# Minibinder designs against a GIY-YIG domain-containing protein

The target was a GIY-YIG domain-containing protein from Alphaproteobacteria.

Target sequence: MSDALQKCDAPQDACFVYVLGCLHKGRTTTYVGWTNDVARRLARHNAGTGARSTRGRTWVLLHVETFATRNEAMSREWHLKRDRAFRKLLAQGVAALA

Starting binder: SLYEKIKEKLKKIFKKKKLPFSEDFPYKELVEKMEEFLKEAKNFSISFSPDGKSLTFIAEGLPEKKHIKLVQLAVSLQALFQEEIRKNQ

Co-folded model of the target and the binder:
């Protein structure tokens, strides 16, 4: 077991579902993913090595949820990807704060 | 202060769950470090779900490196809060 995993998660192998936001041409675009390490994953997205759809933009965290298992996180990720109303509210929260 | 605002939000969650809440919020240093980064943010908002399982966290206008560190602190806060809820059930 890697010591790095122990530093990142108080519960062993905690899983996170997250929503990122990016302001682009006056619109906030969202991205949904899951990971065991949110900070590391966000850094990879911002470096252009995270996903094809996140390349070329700078992302910020909008929302995070914690799950005990990968299956729970993947299931929640699937539902969040389909929940456009919730993601729109998150995106509008960024714009309203401006 | 951000620490006091976060403490009040957590206190409300514990009350709704009918769980005891310690007036010594054990992660003051963590939240104070988060506040240092947030002073540089253009805009920010932090909100916890009633069950404490989700954190909505918005912070704009930070250099990327500082934003990443802030995310690490926020996720740590969320994870520690979940542990506090779990051990008191």

All structures and effects on binding described here were computed, and none was tested by experiment.

## Design 1: N43S and A59K

In the starting binder, N43 on strand 1 lay against target L97 and hydrogen-bonded to its backbone, while A59 on strand 2 had no consistent target contact. With serine and lysine in their places, the modelled interaction became far weaker. No reliable complex was predicted, so contacts could not show which edit was responsible. The starting design remained the running best.

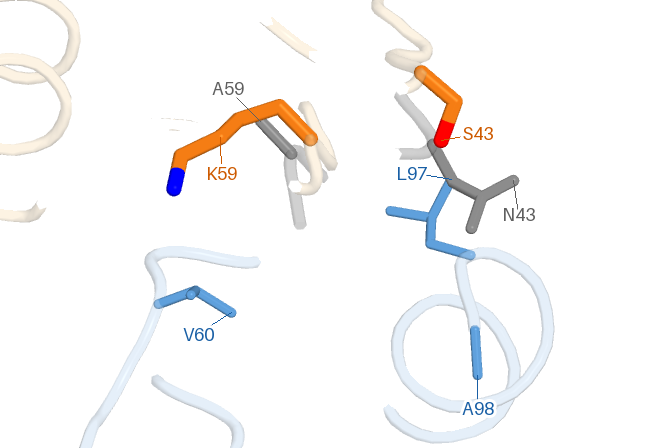
N43S and A59K near target V60, L97 and A98, with old side chains in gray, new ones in orange and target residues in blue. The close-ups each come from a single predicted structure, whose polar contacts are dashed; the description keeps to bonds found in a majority of the models.

## Design 2: Q78L

Binder Q78, on helix 3, only grazed target T66. Replacing it with leucine gave a far better predicted binder, which became the running best. L78 packed against T66, and binder F57 gained contact with target L61. Leucine probably suited the threonine's methyl group and nearby nonpolar surface, which it could cover without the cost of burying a polar amide.

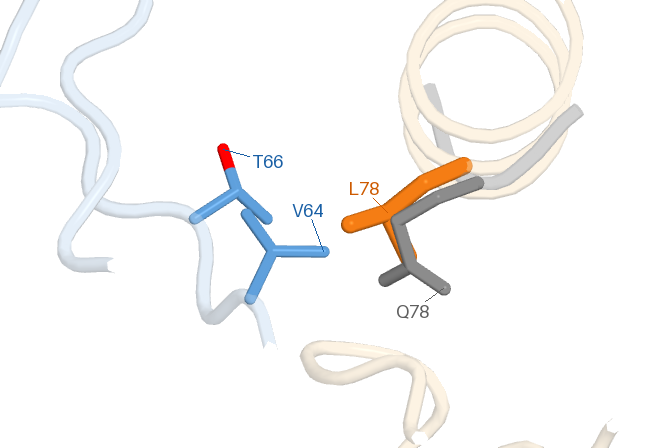
Q78L beside target V64 and T66.

## Design 3: N43K and Q72E

Binder N43 now had no stable target contact, and Q72 on helix 3 rested on target A39. Introducing lysine and glutamate left the modelled interaction about as strong as before, and the running best was retained. K43 reached target L97, while E72 stayed on A39. Glutamate has nearly the shape of glutamine, which probably preserved that packing.

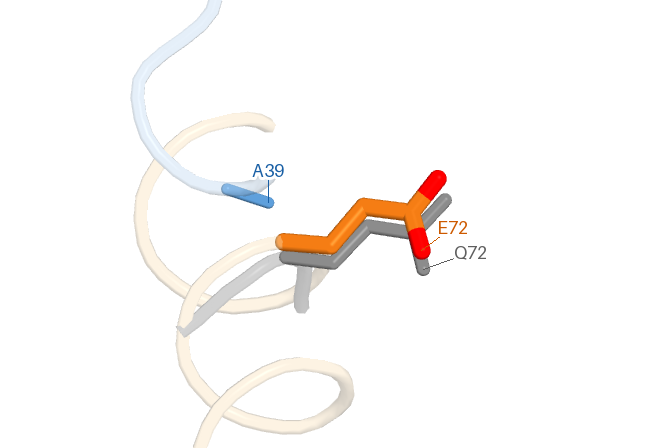
Q72E next to target A39.

## Design 4: T56Y and Q72E

On binder strand 2, T56 hydrogen-bonded to target H63, while Q72 still touched target A39. The modelled interaction grew stronger with tyrosine and glutamate, and both edits entered the running best. Y56 exchanged the hydrogen bond for packing against target H63, F86 and L90, and E72 kept the A39 contact. Since Q72E had also appeared in the neutral design 3, the likelier contributor was tyrosine, whose broad ring could span this largely hydrophobic patch.

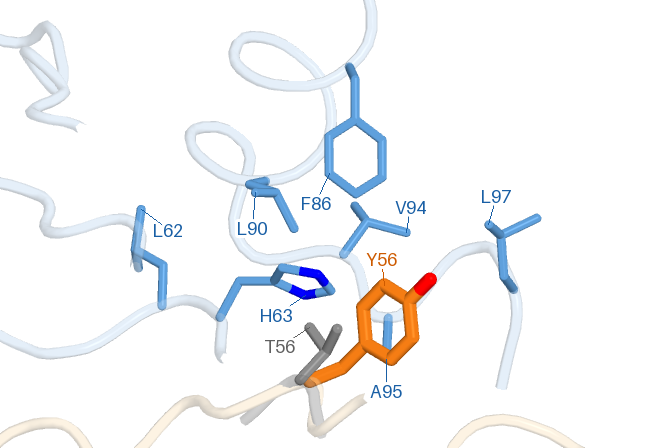
T56Y among target residues including H63, F86 and L90.

## Design 5: K9Q, K18G, E64S and A79S

Binder K9 on helix 1 and K18 in a loop made no lasting target contact. On helix 3, E64 lay against target N46 and T58, and A79 brushed target P11 and F16. The result was a better predicted binder, so all four edits were carried forward.

S64 hydrogen-bonded to target N46, S79 only skimmed F16, and Q9 and G18 still had no regular partner. Binder L55 also gained packing on target V64. A short hydroxyl side chain may have suited the N46 amide, but no edit was tested alone.

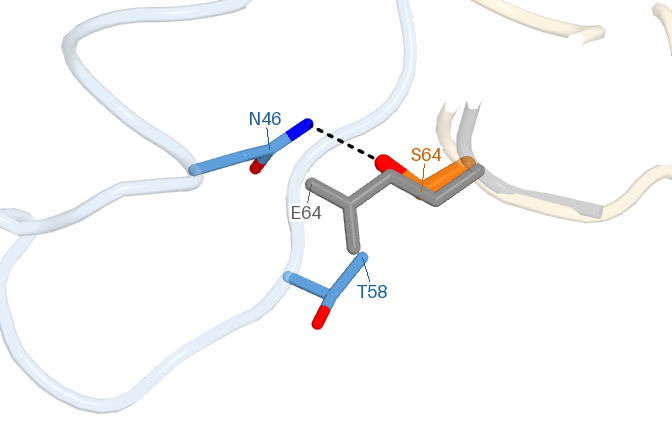
E64S with target N46 and T58.

## Design 6: Y56N, F57M, H67Q and K69E

Binder Y56 covered target H63, F86 and L90, and F57 touched target L61 while pairing its backbone with L62. On helix 3, H67 met target V60 and hydrogen-bonded to the L61 backbone, whereas K69 had no consistent partner. Together the edits weakened the modelled interaction and were dropped.

N56 hydrogen-bonded to H63 but gave up the ring's packing. M57 preserved the old contacts, Q67 held V60 without the hydrogen bond, and E69 remained unengaged. The losses at binder positions 56 and 67 were plausible causes, though inseparable here.

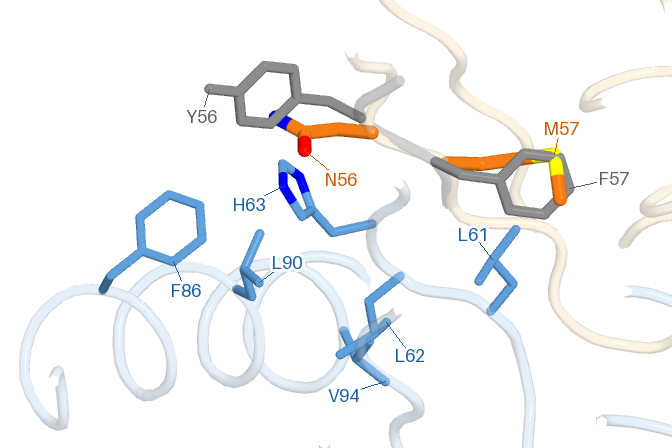
Y56N and F57M near target L61, L62, H63, F86 and L90.

## Design 7: L55V

Binder L55, on strand 2, packed against target V64, and its backbone hydrogen-bonded to target H63 and V64. Valine made a poorer predicted binder and was not kept. V55 retained only the backbone pairing with V64, and neighbouring Y56 lost target H63 and F86 while gaining G93. Although valine generally suits strands, it seemed too short here to maintain the packing that positioned this one.

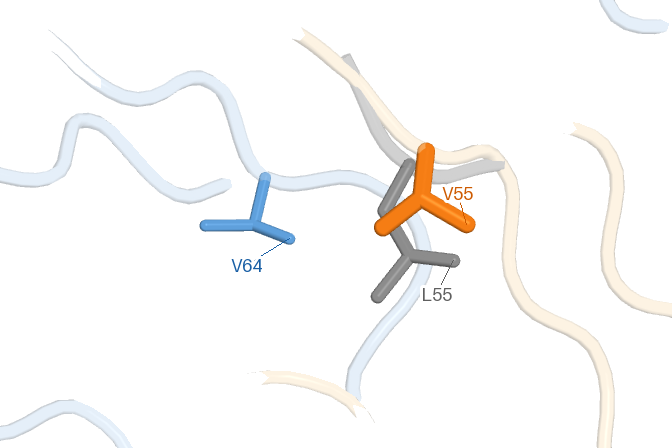
L55V opposite target V64.

## Design 8: L55F, Y56M, F57Y and I68L

Along binder strand 2, L55 touched target V64, Y56 the H63, F86 and L90 patch, and F57 target L61. I68 on helix 3 sat against target A39, L42 and A43. The modelled interaction got weaker, leaving the running best in place.

F55 added contact with L61 and Y57 kept the existing ones, but M56 reached only L90 and L68 lost A39. The hydrogen bonds from binder S64 and H67 also disappeared. The new side chains were still largely hydrophobic, suggesting that shape mattered too.

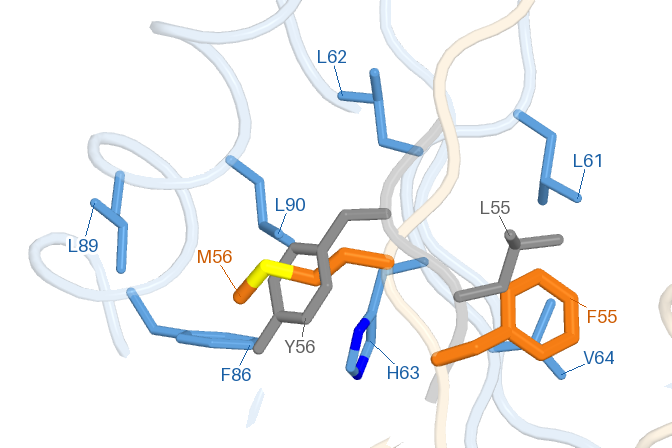
L55F and Y56M with target L61, H63, V64, F86 and L90.

## Design 9: S54T, Y56V, V71G and L78F

Binder S54 lightly touched target H63, V64 and E65, and Y56 covered the patch around target F86. On helix 3, V71 met target L42 and L61, and L78 met target V64 and T66. This design was a far poorer predicted binder and was discarded. It had no dependable placement on the target. Glycine could have removed packing and destabilized the helix, while valine probably lacked tyrosine's reach.

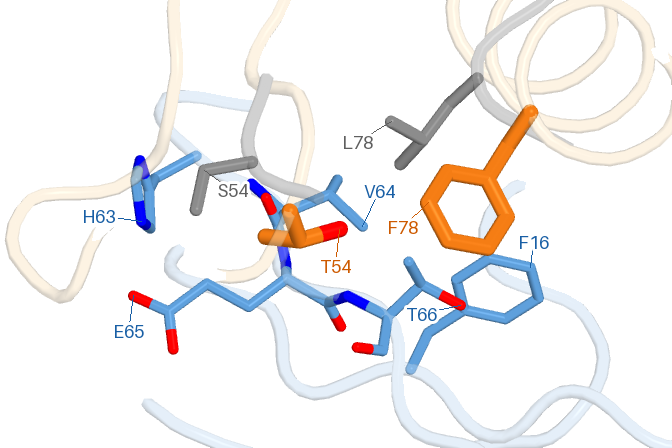
L78F and S54T overlaid on the earlier design's pose, near target F16, H63, V64, E65 and T66.

## Design 10: S47R, L55I, F57E and L78I

Binder S47 on strand 1 had no persistent target contact. L55 and L78 both packed against target V64, L78 also against T66, and F57 against target L61. The modelled interaction weakened sharply, and none of the edits was adopted. The binding geometry was too uncertain to assign contacts. Placing a charged glutamate against hydrophobic L61 was one plausible cost.

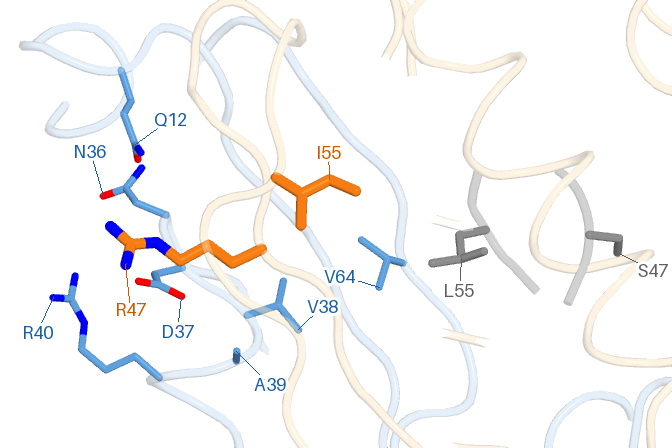
S47R and L55I superimposed on the earlier design's pose, with target D37, V38, R40 and V64.

## Design 11: S47R, L55F, F57V and V75L

These edits replaced the binder's unengaged S47, its L55 and F57, which met target V64 and L61 respectively, and V75 on helix 3, which met target F16 and V38. A much poorer predicted binder resulted, and the running best stood. No trustworthy complex emerged. Resizing several hydrophobic side chains at once may have spoiled the joint fit of strand and helix.

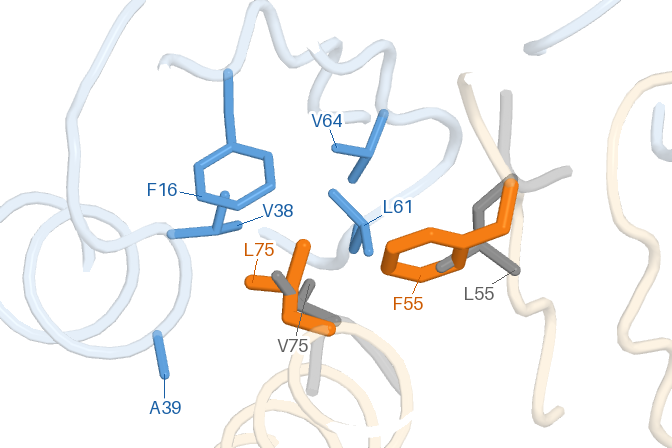
L55F and V75L placed on the earlier design's pose, beside target F16, V38, L61 and V64.

## Design 12: I68V

Binder I68 lay against A39, L42 and A43 on a target helix. Shortening it to valine made essentially no difference to the modelled interaction, so the running best kept isoleucine. V68 touched the same residues, although binder K53 lost its packing on target T66. The smaller branched side chain apparently covered this surface adequately.

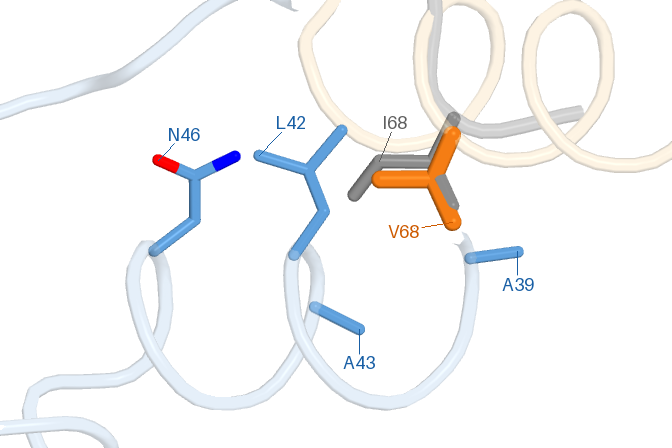
I68V beside target A39, L42, A43 and N46.

## Design 13: F57V and H67Y

Binder F57 packed against target L61 and paired with the L62 backbone, while H67 touched target V60 and bonded to the L61 backbone. With valine and tyrosine the modelled interaction was far weaker, and both were rejected.

Y67 kept histidine's contacts and added target L42. V57 still touched L61, but the backbone hydrogen bonds from binder positions 53, 55 and 57 to target T66, H63 and L62 were lost. Disrupted strand pairing was the likely cause, though either edit could have triggered it.

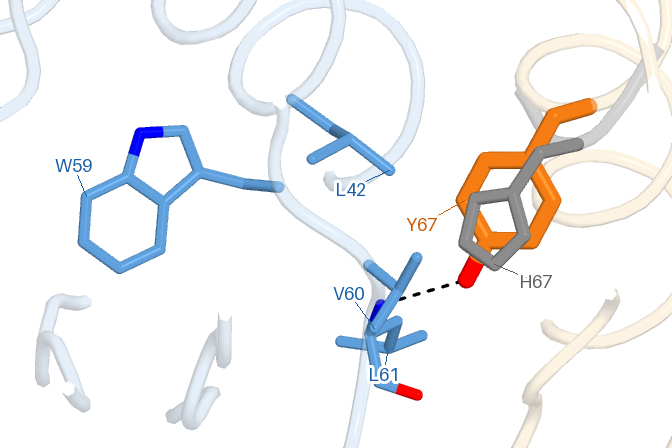
H67Y among target L42, W59, V60 and L61.

## Design 14: Y56L, S64K, H67S and V71L

Binder Y56 rested on the patch around target F86, S64 bonded to target N46, H67 engaged target V60 and L61, and V71 touched target L42 and L61. Changing all four produced a far poorer predicted binder, which was set aside. Its position on the target was unresolved, so any explanation was tentative, but the edits may have disturbed both the helix's hydrogen bonds and the hydrophobic fit.

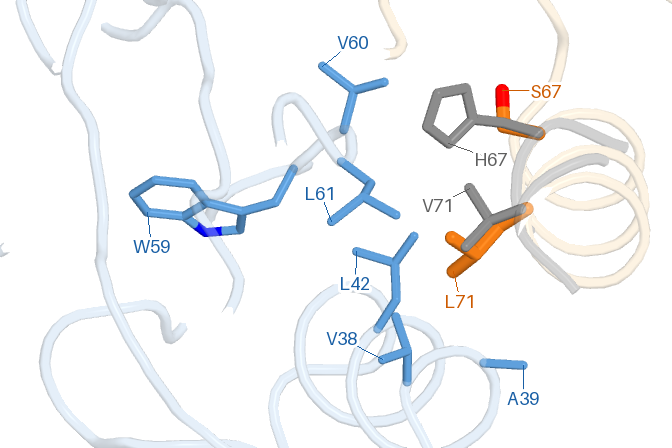
V71L and H67S near target V38, L42, V60 and L61.

## Design 15: S54T, Y56V, S64E and V71G

Binder S54 skimmed the target strand and S64 bonded to target N46. Y56 packed around target F86, and V71 against target L42 and L61. The modelled interaction became much weaker, and the running best was unchanged. No convincing bound arrangement was found. Design 9 had shared S54T, Y56V and V71G and fared similarly, casting suspicion on that group without singling out a member.

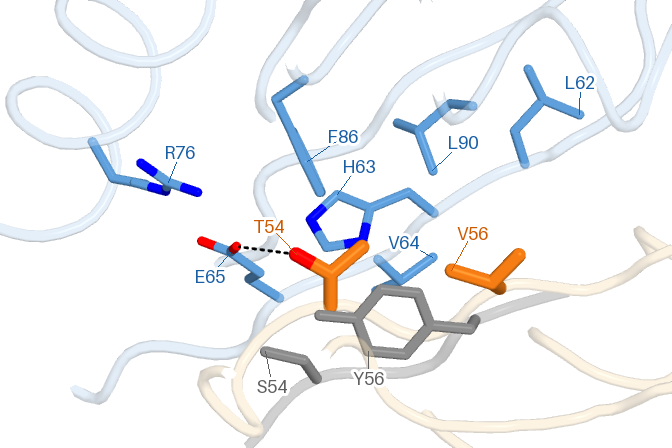
Y56V and S54T with target H63, V64, E65, F86 and L90.

## Design 16: F57V and V75W

Binder F57 engaged target L61 and L62, and V75 sat against target F16 and V38. The pair of edits gave a far poorer predicted binder and went no further. New contacts could not be assigned reliably. Tryptophan may have been too bulky for the site, but every design containing F57V had fared very badly, so V75W could not be blamed alone.

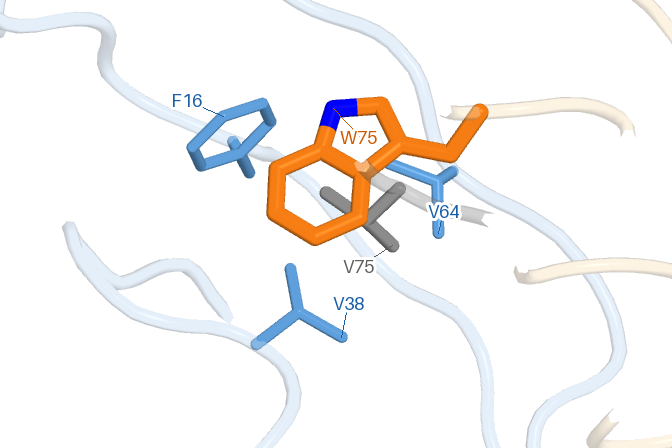
V75W near target F16, V38 and V64.

## Design 17: S54T

Binder S54 on strand 2 made only glancing contact with target H63, V64 and E65. Threonine alone weakened the modelled interaction, so serine stayed. T54 packed against E65, but binder L55 lost its backbone bond to H63, and Y56 lost target F86 and L90. The added methyl group may have nudged the strand away from more valuable contacts.

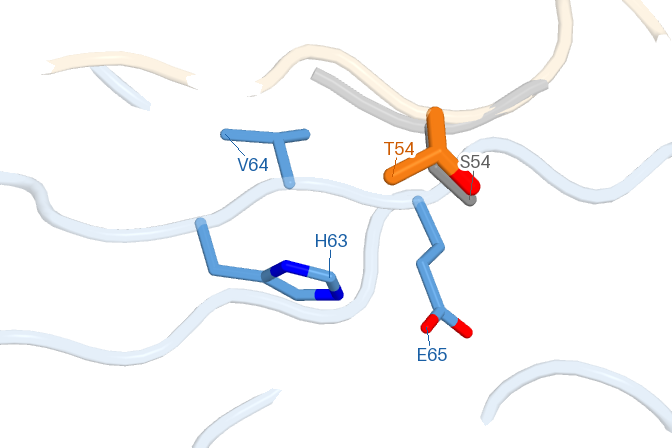
S54T alongside target H63, V64 and E65.

## Design 18: Y56I

The ring of binder Y56 spanned target H63, F86 and L90. With isoleucine there, the design was a poorer predicted binder than the running best and did not replace it. I56 merely brushed target L62 and H63, and binder L55 lost its backbone bond to H63. Hydrophobicity alone appeared insufficient without the ring's reach and flat face.

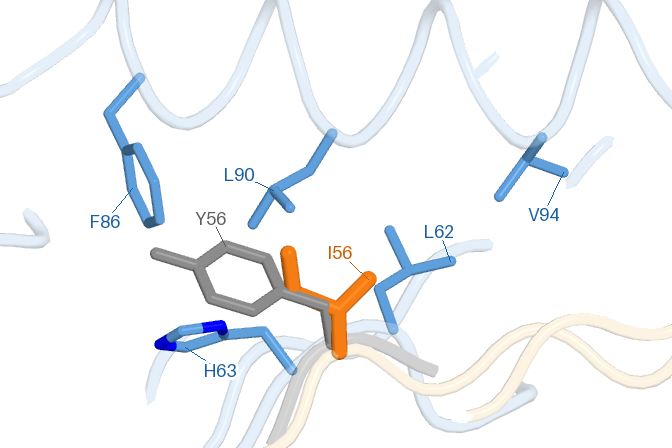
Y56I among target L62, H63, F86, L90 and V94.

## The design carrying K9Q, K18G, T56Y, E64S, Q72E, Q78L and A79S

Design 5 was the best overall, a far better predicted binder than the start, with a confidently modelled interface.

Final binder: SLYEKIKEQLKKIFKKKGLPFSEDFPYKELVEKMEEFLKEAKNFSISFSPDGKSLYFIAEGLPSKKHIKLVELAVSLLSLFQEEIRKNQ

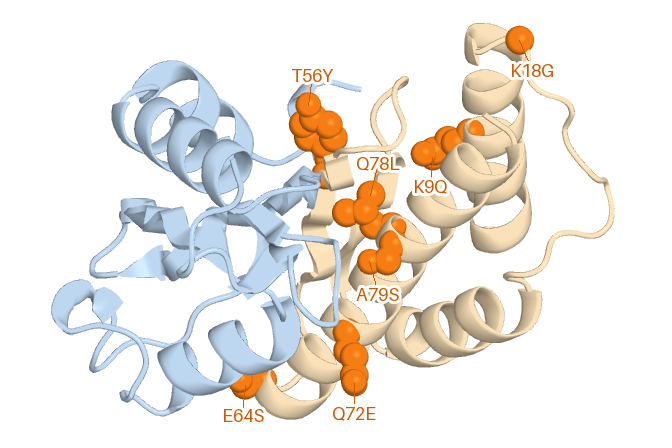
The final complex, with the target in pale blue, the binder in pale orange and side chains that differ from the start as orange spheres.

## What this target wanted from a binder

The predictions favored a binder strand paired with target L62 to T66 through the backbones of positions 53, 55 and 57. The preferred side chains were a small serine at 54, leucine at 55 against target V64, and tyrosine at 56 across target H63, F86 and L90. Phenylalanine at 57 met target L61, though it was never varied alone, and isoleucine at 58 covered target G93 and V94.

On binder helix 3, the clearest predicted gain came from leucine at 78, which ended up against target V64 and T66. Compact hydrophobic residues at 68, 71 and 75 covered the surface around target F16, V38 and L42, with either isoleucine or valine serving at 68. Binder S64 and H67 supplied hydrogen bonds to target N46 and the L61 backbone, although their individual value was not isolated.

The predictions disfavored the beta-branched replacements S54T, L55V and Y56I, each of which cost neighbouring contacts. Combinations that put valine or glutamate at 57, glycine or leucine at 71, or a larger residue at 75 fared far worse. Added side-chain contacts did not improve predicted binding when backbone hydrogen bonds to the target strand were lost.